Side-chain swaps in a nanobody directed at a bacterial isomerase

The target is 5-carboxymethyl-2-hydroxymuconate Delta-isomerase from Rhodobacterales: MPHIVVEYAGLDLPEGLIEALTEAMAAHPEVPETAVKLRAYRADSFRLLSGETAFVNVTLRLMDTRPEVQHMELADAALAVLETHLPGSCALGVETASIPRSSFRKRGGLSEA

The starting binder is a 116-residue nanobody: QVQLVESGGGLVQPRGSLRLSCAASGFTSSILLVSWYRQAPGKEREMVSTIIIKSGSTNYSDSVKGRFTISRDNAKNTVYLHMNSLKPEDTAVYYCNALVGNGWPWGQGTQVTVSS

The site comprises two target helices, one carrying Ala20 to Ala27 and the other Val69 to Thr84, and the His28 to Glu30 loop. Small alanines offer nonpolar surface beside the acidic Glu73, Asp76 and Glu83. Numbering is sequential along each chain, without an antibody scheme, and the binder residues discussed lie at 32 to 59 and 97 to 106. All structures and changes in binding described here are computed rather than measured.

In the first round, glycine 101 to serine in CDR3 yields a binder predicted to grip the target about as firmly as the starting design, which remains the running best. Glycine grazes target Ala24 and serine grazes Glu23, so neither contributes much contact.

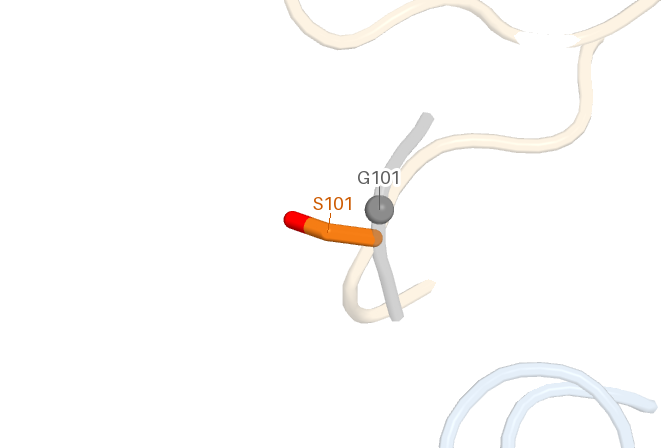
Glycine 101 to serine, with no target residue near enough to draw; in close-ups, old side chains are gray, new ones orange and target residues blue. Throughout, dashed lines are the polar contacts of just the one model drawn; the text goes by what most predictions agree on, which may be fewer bonds.

As far as predicted binding goes, leucine 99 to phenylalanine in CDR3 is highly beneficial, and it is carried forward. Leucine rests on target Ala77, whereas the ring also reaches Ala24 and Val81. Covering nonpolar surface on both helices probably outweighs the contacts that binder Thr50 and Asn59 lose with Asp76.

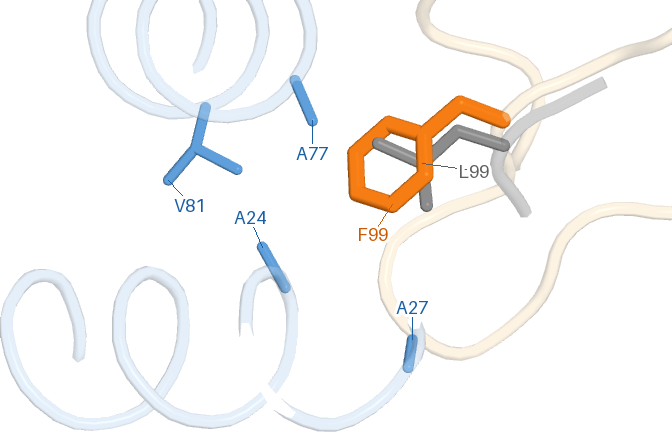
Leucine 99 to phenylalanine, with target Ala24, Ala27, Ala77 and Val81.

With lysine 54 to histidine and tryptophan 104 to asparagine, predicted binding falls sharply. The lysine hydrogen-bonds to the backbone of target Glu83, and the tryptophan lies against Ala27, His28, Glu73 and Ala77. The variant has no reliable placement. Losing the broad indole is a plausible cause, though the swaps are not separated.

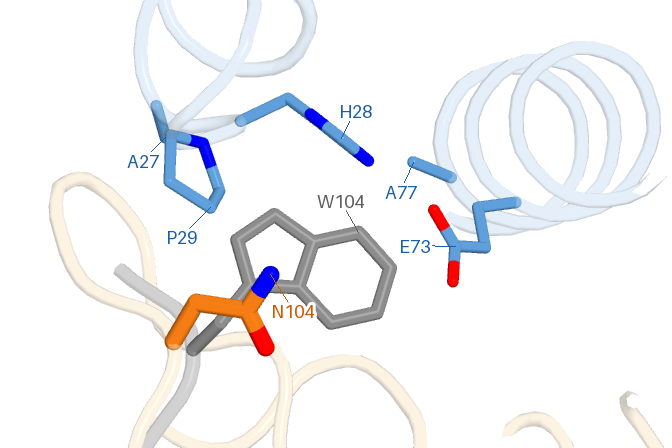
Tryptophan 104 to asparagine, with target Ala27, His28, Pro29, Glu73 and Ala77.

If glycine 101 to arginine is tested, it should come out behind the running best. Arginine replaces glancing contacts with a salt bridge to target Glu23, but binder Phe99 loses Val81. An exposed ion pair may be poor compensation for nonpolar packing.

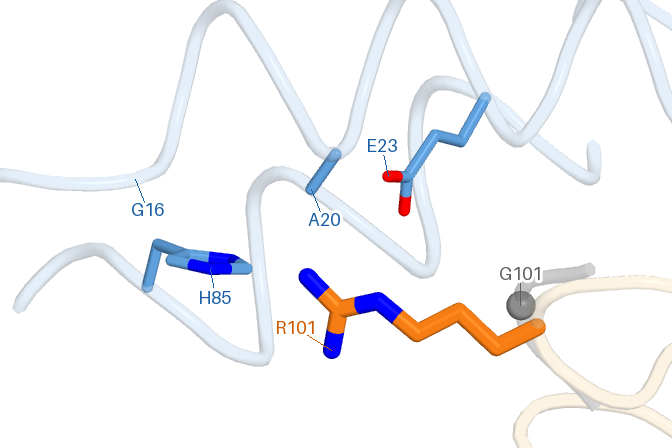
Glycine 101 to arginine, with target Gly16, Ala20, Glu23 and His85.

The mutant combining leucine 32 to glutamine and leucine 33 to histidine is expected to bind far less avidly than the running best. These CDR1 leucines cover target Ala80 and Asp76, respectively. The more polar pair may cover that helix poorly, and no convincing complex emerges.

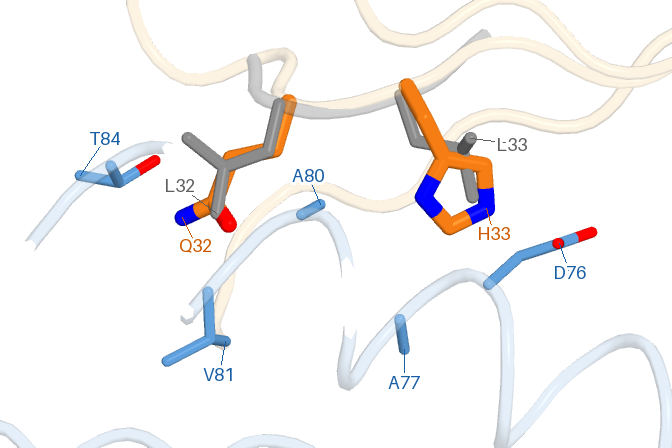
Leucine 32 to glutamine and leucine 33 to histidine, with target Asp76, Ala77, Ala80, Val81 and Thr84.

Leucine 32 to isoleucine, lysine 54 to isoleucine and glycine 103 to lysine yield a binder predicted to grip much less firmly. The original residues meet target Ala80, Glu83 and, marginally, Ala27. Isoleucine cannot supply lysine's side-chain hydrogen bond, but the variant's placement is too uncertain to assign a cause.

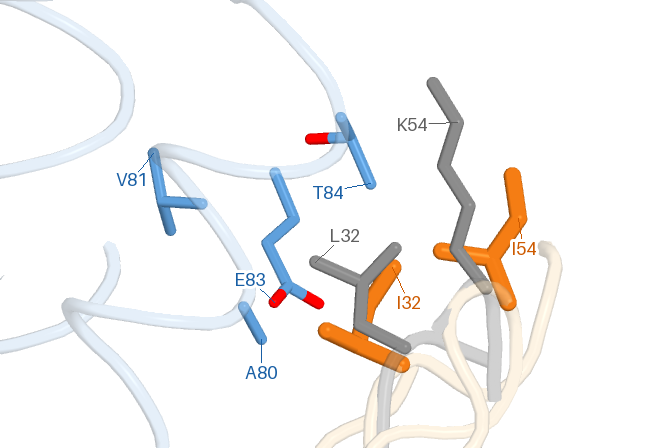
Leucine 32 and lysine 54 each to isoleucine, with target Ala80, Val81, Glu83 and Thr84.

For predicted binding, isoleucine 52 to threonine in CDR2 is roughly neutral, and it is not kept. Isoleucine lies against target Leu79, Ala80 and Glu83. Threonine retains only Glu83 but hydrogen-bonds to it, apparently an even trade.

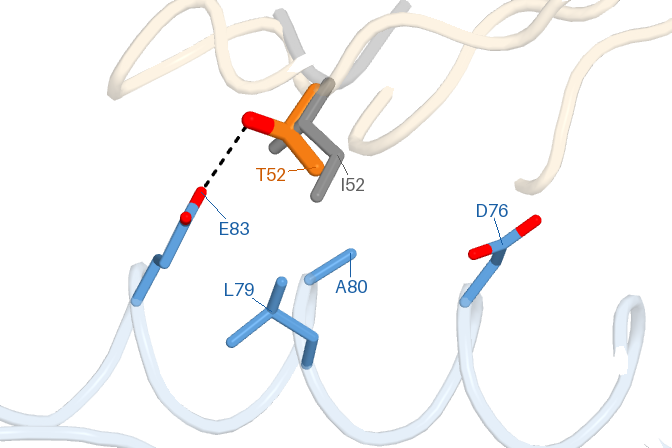
Isoleucine 52 to threonine, with target Asp76, Leu79, Ala80 and Glu83.

On swapping leucine 33 to proline, serine 57 to glycine and tryptophan 104 to threonine, computed binding drops steeply, with no dependable pose. Ser57 only brushes target Glu83, so the likelier costs are the leucine's cover of Asp76, the tryptophan's broad packing, or proline's constraint on the backbone.

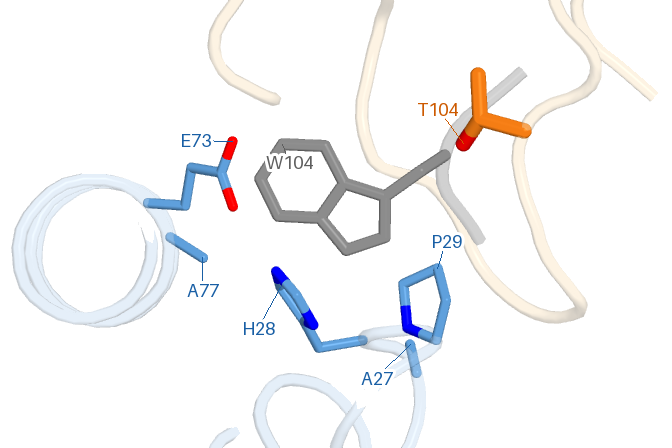
Tryptophan 104 to threonine, laid onto the earlier pose, with target Ala27, His28, Pro29, Glu73 and Ala77.

A variant with threonine 50 to asparagine, serine 55 to alanine and glycine 101 to isoleucine should come out far behind the running best. Asn50 turns a faint contact with target Asp76 into a hydrogen bond, Ala55 touches Glu83 without serine's hydrogen bond, and Ile101 only skims Ala27. These modest changes do not explain so large a loss.

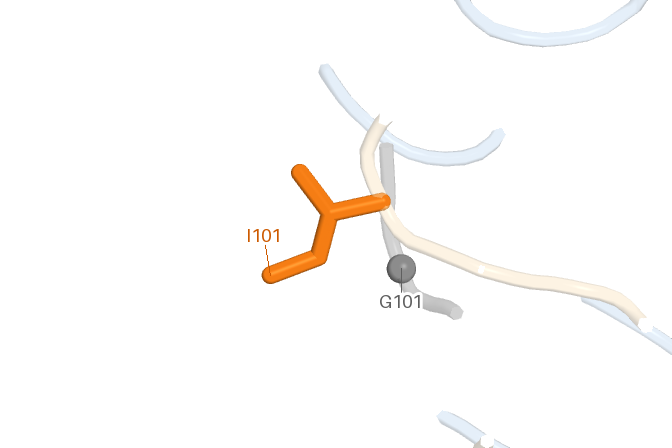
Glycine 101 to isoleucine, with no target residue near enough to draw.

The mutant with serine 55 to threonine and glycine 101 to alanine is expected to bind much less avidly. Neither new residue holds a steady contact, and the serine's bond to target Glu83 disappears. The binder shifts, gaining hydrogen bonds to Glu73 and His28 but pulling its Ile52 off Leu79, Ala80 and Glu83, which may be the greater cost.

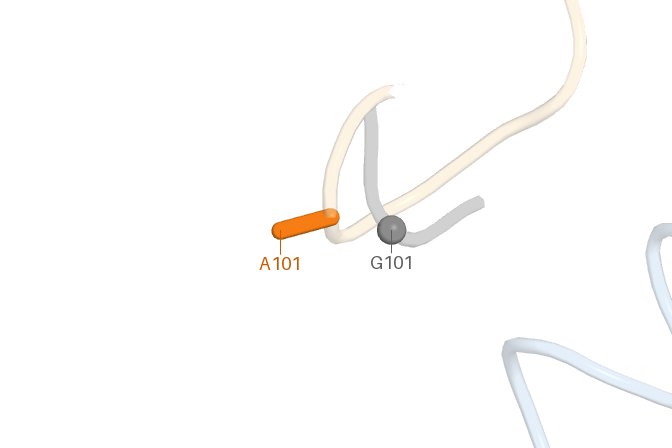
Glycine 101 to alanine, with no target residue near enough to draw.

Leucine 32 to isoleucine with isoleucine 52 to phenylalanine yields a binder predicted to grip far less firmly. It docks differently, with Ile32 on target Ala77 as well as Ala80, and Phe52 over at His28, Pro29 and Glu73. The ring may be too bulky for the old position beside Leu79.

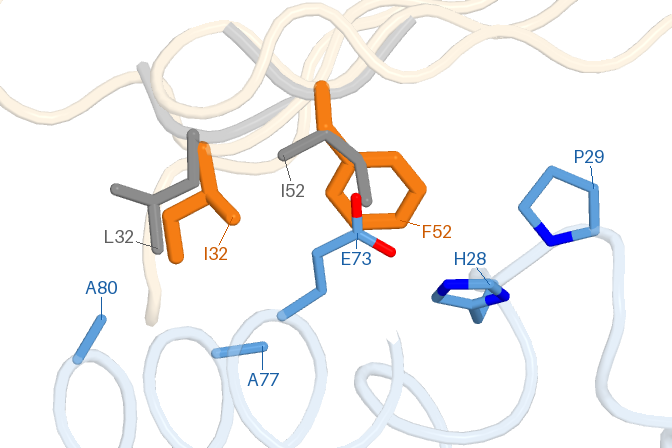
Leucine 32 to isoleucine and isoleucine 52 to phenylalanine, the old binder laid onto the new pose, with target His28, Pro29, Glu73, Ala77 and Ala80.

In terms of predicted binding, leucine 32 to isoleucine with isoleucine 52 to threonine is beneficial, and both enter the running best. Ile32 stays on target Ala80 while Thr52 moves to Asp76. In the shifted pose, binder Leu33 gains Glu73 and Ala77, and Ser35 hydrogen-bonds to Glu73, although Ser55 releases Glu83. Since threonine alone is neutral, the gain needs Ile32, perhaps because the pair lets CDR1 settle more fully on the helix.

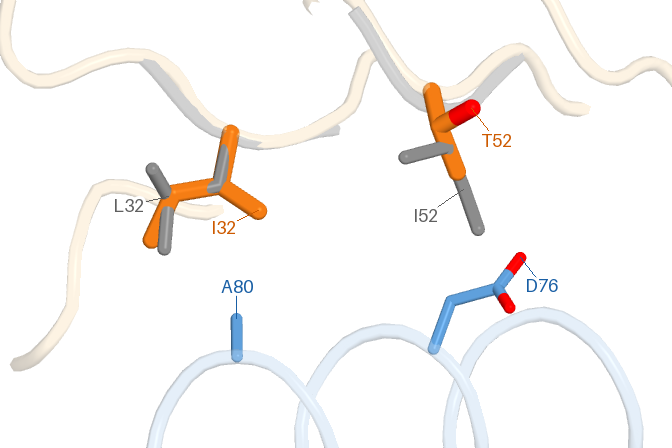
Leucine 32 to isoleucine and isoleucine 52 to threonine, the old binder laid onto the new pose, with target Asp76 and Ala80.

When glycine 101 to arginine is tried on this background, predicted binding goes down. Glycine brushes target Ala24, and arginine adds only a faint touch on Thr84, without a salt bridge. Its bulk seems to buy little here.

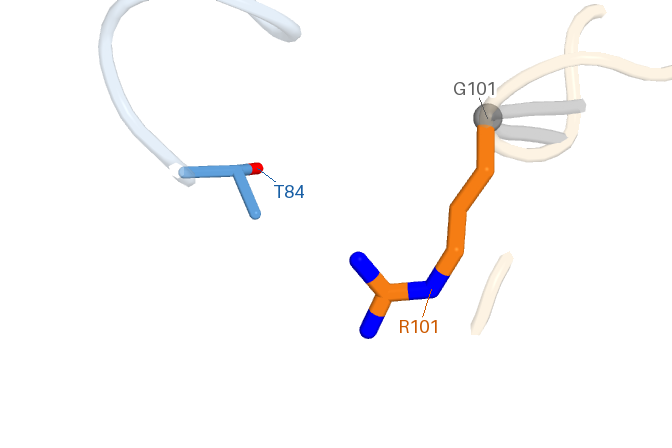
Glycine 101 to arginine, with target Thr84.

Isoleucine 32 to lysine, valine 34 to isoleucine and glycine 103 to lysine should together come out ahead of the running best, and all are carried forward. Lys32 keeps the contact with target Ala80, position 34 still has no steady partner, and position 103 still only grazes Ala27. Elsewhere, binder Asn102 gains Ala24 and Leu33 loses Glu73. Positive charge may suit this acidic surface, but the contacts single out no swap.

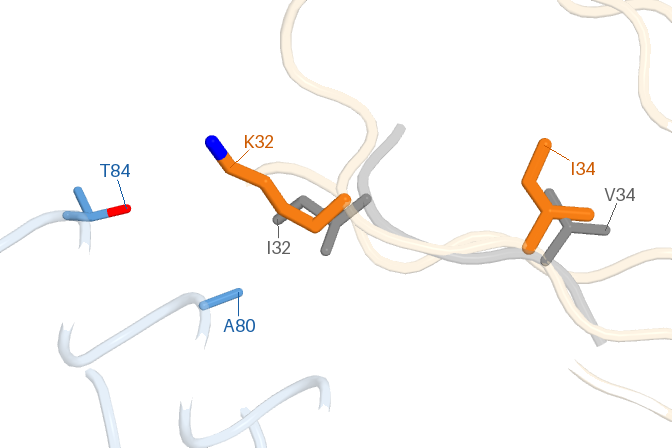
Isoleucine 32 to lysine and valine 34 to isoleucine, with target Ala80 and Thr84.

The mutant with lysine 32 to tyrosine, lysine 103 to tryptophan and tryptophan 104 to glycine is expected to bind far less avidly. Tyr32 extends from target Ala80 to Val81 and Thr84, and Trp103 takes over much of Trp104's patch. However, Gly104 lacks the indole's hydrogen bond to the Ala24 backbone, and the shifted binder loses its Ser35 bond to Glu73 and its Tyr37 bond to His28. The relocated ring appears to be an inadequate substitute.

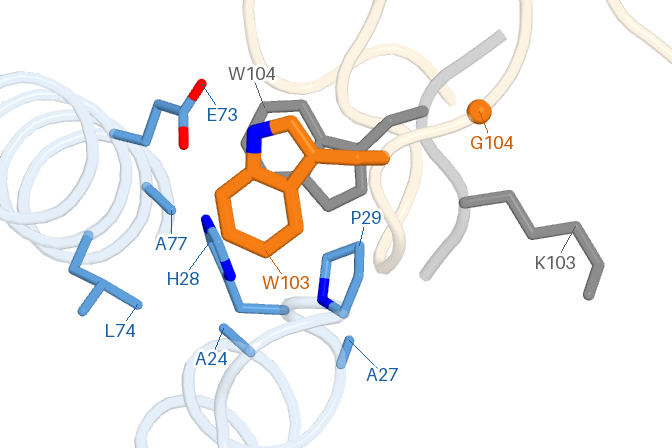
Lysine 103 to tryptophan and tryptophan 104 to glycine, the old binder laid onto the new pose, with target Ala24, Ala27, His28, Pro29, Glu73, Leu74 and Ala77.

Leucine 33 to glutamate with asparagine 102 to aspartate yields a binder predicted to grip much less firmly, with no trustworthy placement. Leu33 lies on target Asp76 and Ala77, and Asn102 on Ala24. Adding carboxylates near Asp76 and Glu23 plausibly causes repulsion.

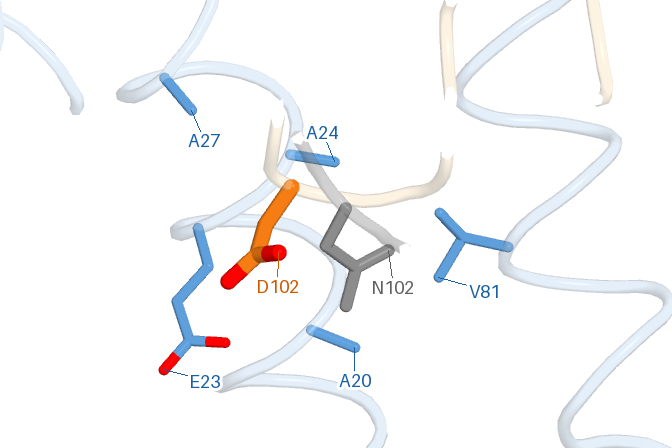
Asparagine 102 to aspartate, laid onto the earlier pose, with target Ala20, Glu23, Ala24, Ala27 and Val81.

For computed binding, combining leucine 33 to phenylalanine, serine 35 to asparagine and asparagine 59 to methionine is strongly detrimental. The original residues meet target Asp76 and Ala77, Glu73, and Met72, respectively. Larger side chains may crowd this helix, but no reliable pose is available to show it.

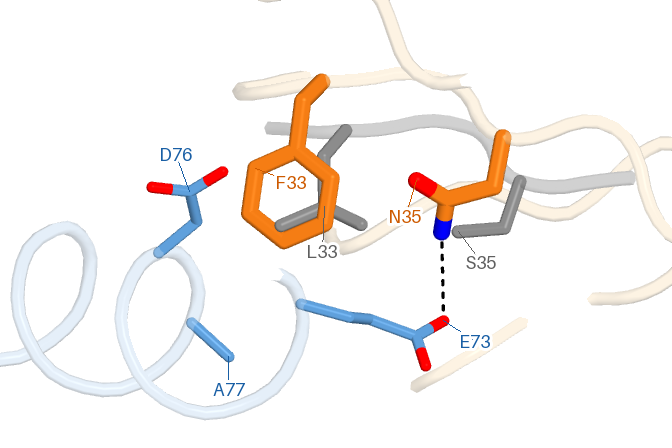
Leucine 33 to phenylalanine and serine 35 to asparagine, with target Glu73, Asp76 and Ala77.

With lysine 32 to histidine, asparagine 97 to arginine and asparagine 102 to aspartate, predicted binding stays about level, and the running best stands. Arg97 turns a marginal contact with target Glu73 into a salt bridge, while His32 loosens on Ala80 and Asp102 leaves Ala24. The binder shifts, gaining a Thr50 hydrogen bond to Asp76 but losing those from Ser35 to Glu73 and from Tyr37 to His28 and Gln70. The tolerance of Asp102 here points toward Glu33 as the problem in the earlier pairing.

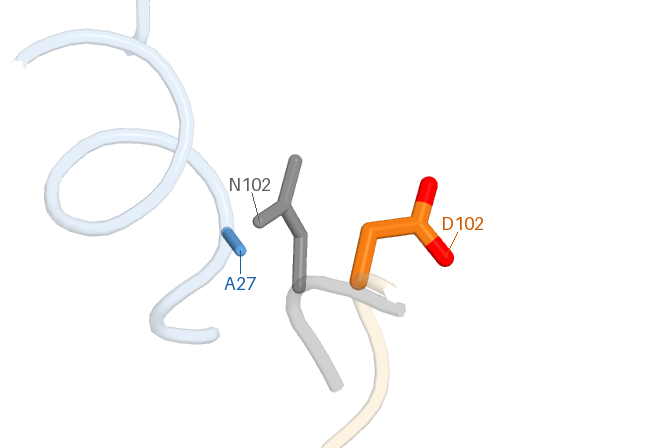
Asparagine 102 to aspartate, the old binder laid onto the new pose, with target Ala27.

If leucine 33 to arginine is tested, it should come out far behind the running best. Leucine fits against target Asp76 and Ala77, whereas the arginine variant finds no credible position. Despite the neighboring acid, compact nonpolar shape seems to matter more than complementary charge, consistent with every other replacement tried here.

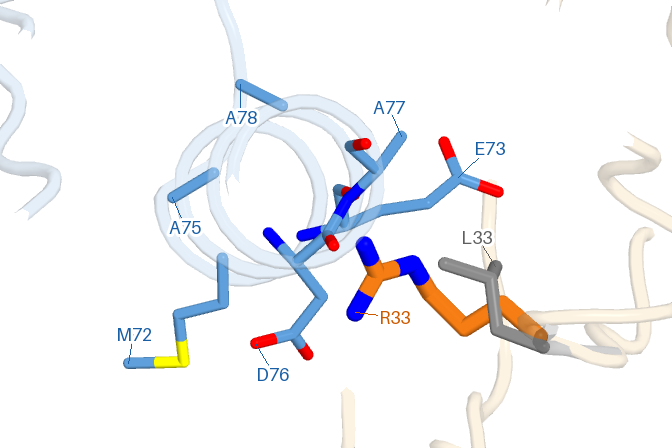
Leucine 33 to arginine, laid onto the earlier pose, with target Met72, Glu73, Ala75, Asp76, Ala77 and Ala78.

The best design overall carries Lys32, Ile34, Thr52, Phe99 and Lys103, and is predicted to bind far better than the start, with a confidently modelled interface: QVQLVESGGGLVQPRGSLRLSCAASGFTSSIKLISWYRQAPGKEREMVSTITIKSGSTNYSDSVKGRFTISRDNAKNTVYLHMNSLKPEDTAVYYCNAFVGNKWPWGQGTQVTVSS

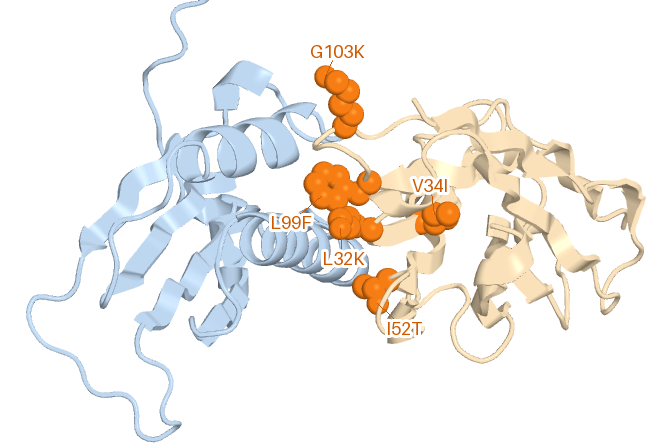
The final complex, with the target pale blue, the binder pale orange and side chains that differ from the start as orange spheres.

Against this target, the predictions favor aromatic cover of the alanine-rich surface spanning the two helices. Binder Phe99 lies on target Ala24, Ala77 and Val81, while Trp104 covers Ala27, His28, Pro29, Glu73 and Ala77 and bonds to the Ala24 backbone. Position 33 calls for leucine on Asp76 and Ala77, position 32 for an aliphatic stretch on Ala80, and position 52 for a modest side chain such as threonine. Around this core, binder Ser35 and Tyr37 hydrogen-bond to target Glu73, Tyr37 also bonds to His28 and Gln70, and framework Arg45 pairs with Glu30, with Met47 and Trp106 adding packing.

The predictions disfavor replacing Leu33, a ring at 52 and arginine at 101, where glycine or serine suffices. Removing Trp104 also looks costly, although it is only tried alongside other swaps. Neither new salt bridge comes with a predicted gain, so pairing with the target's acids appears no substitute for close nonpolar fit.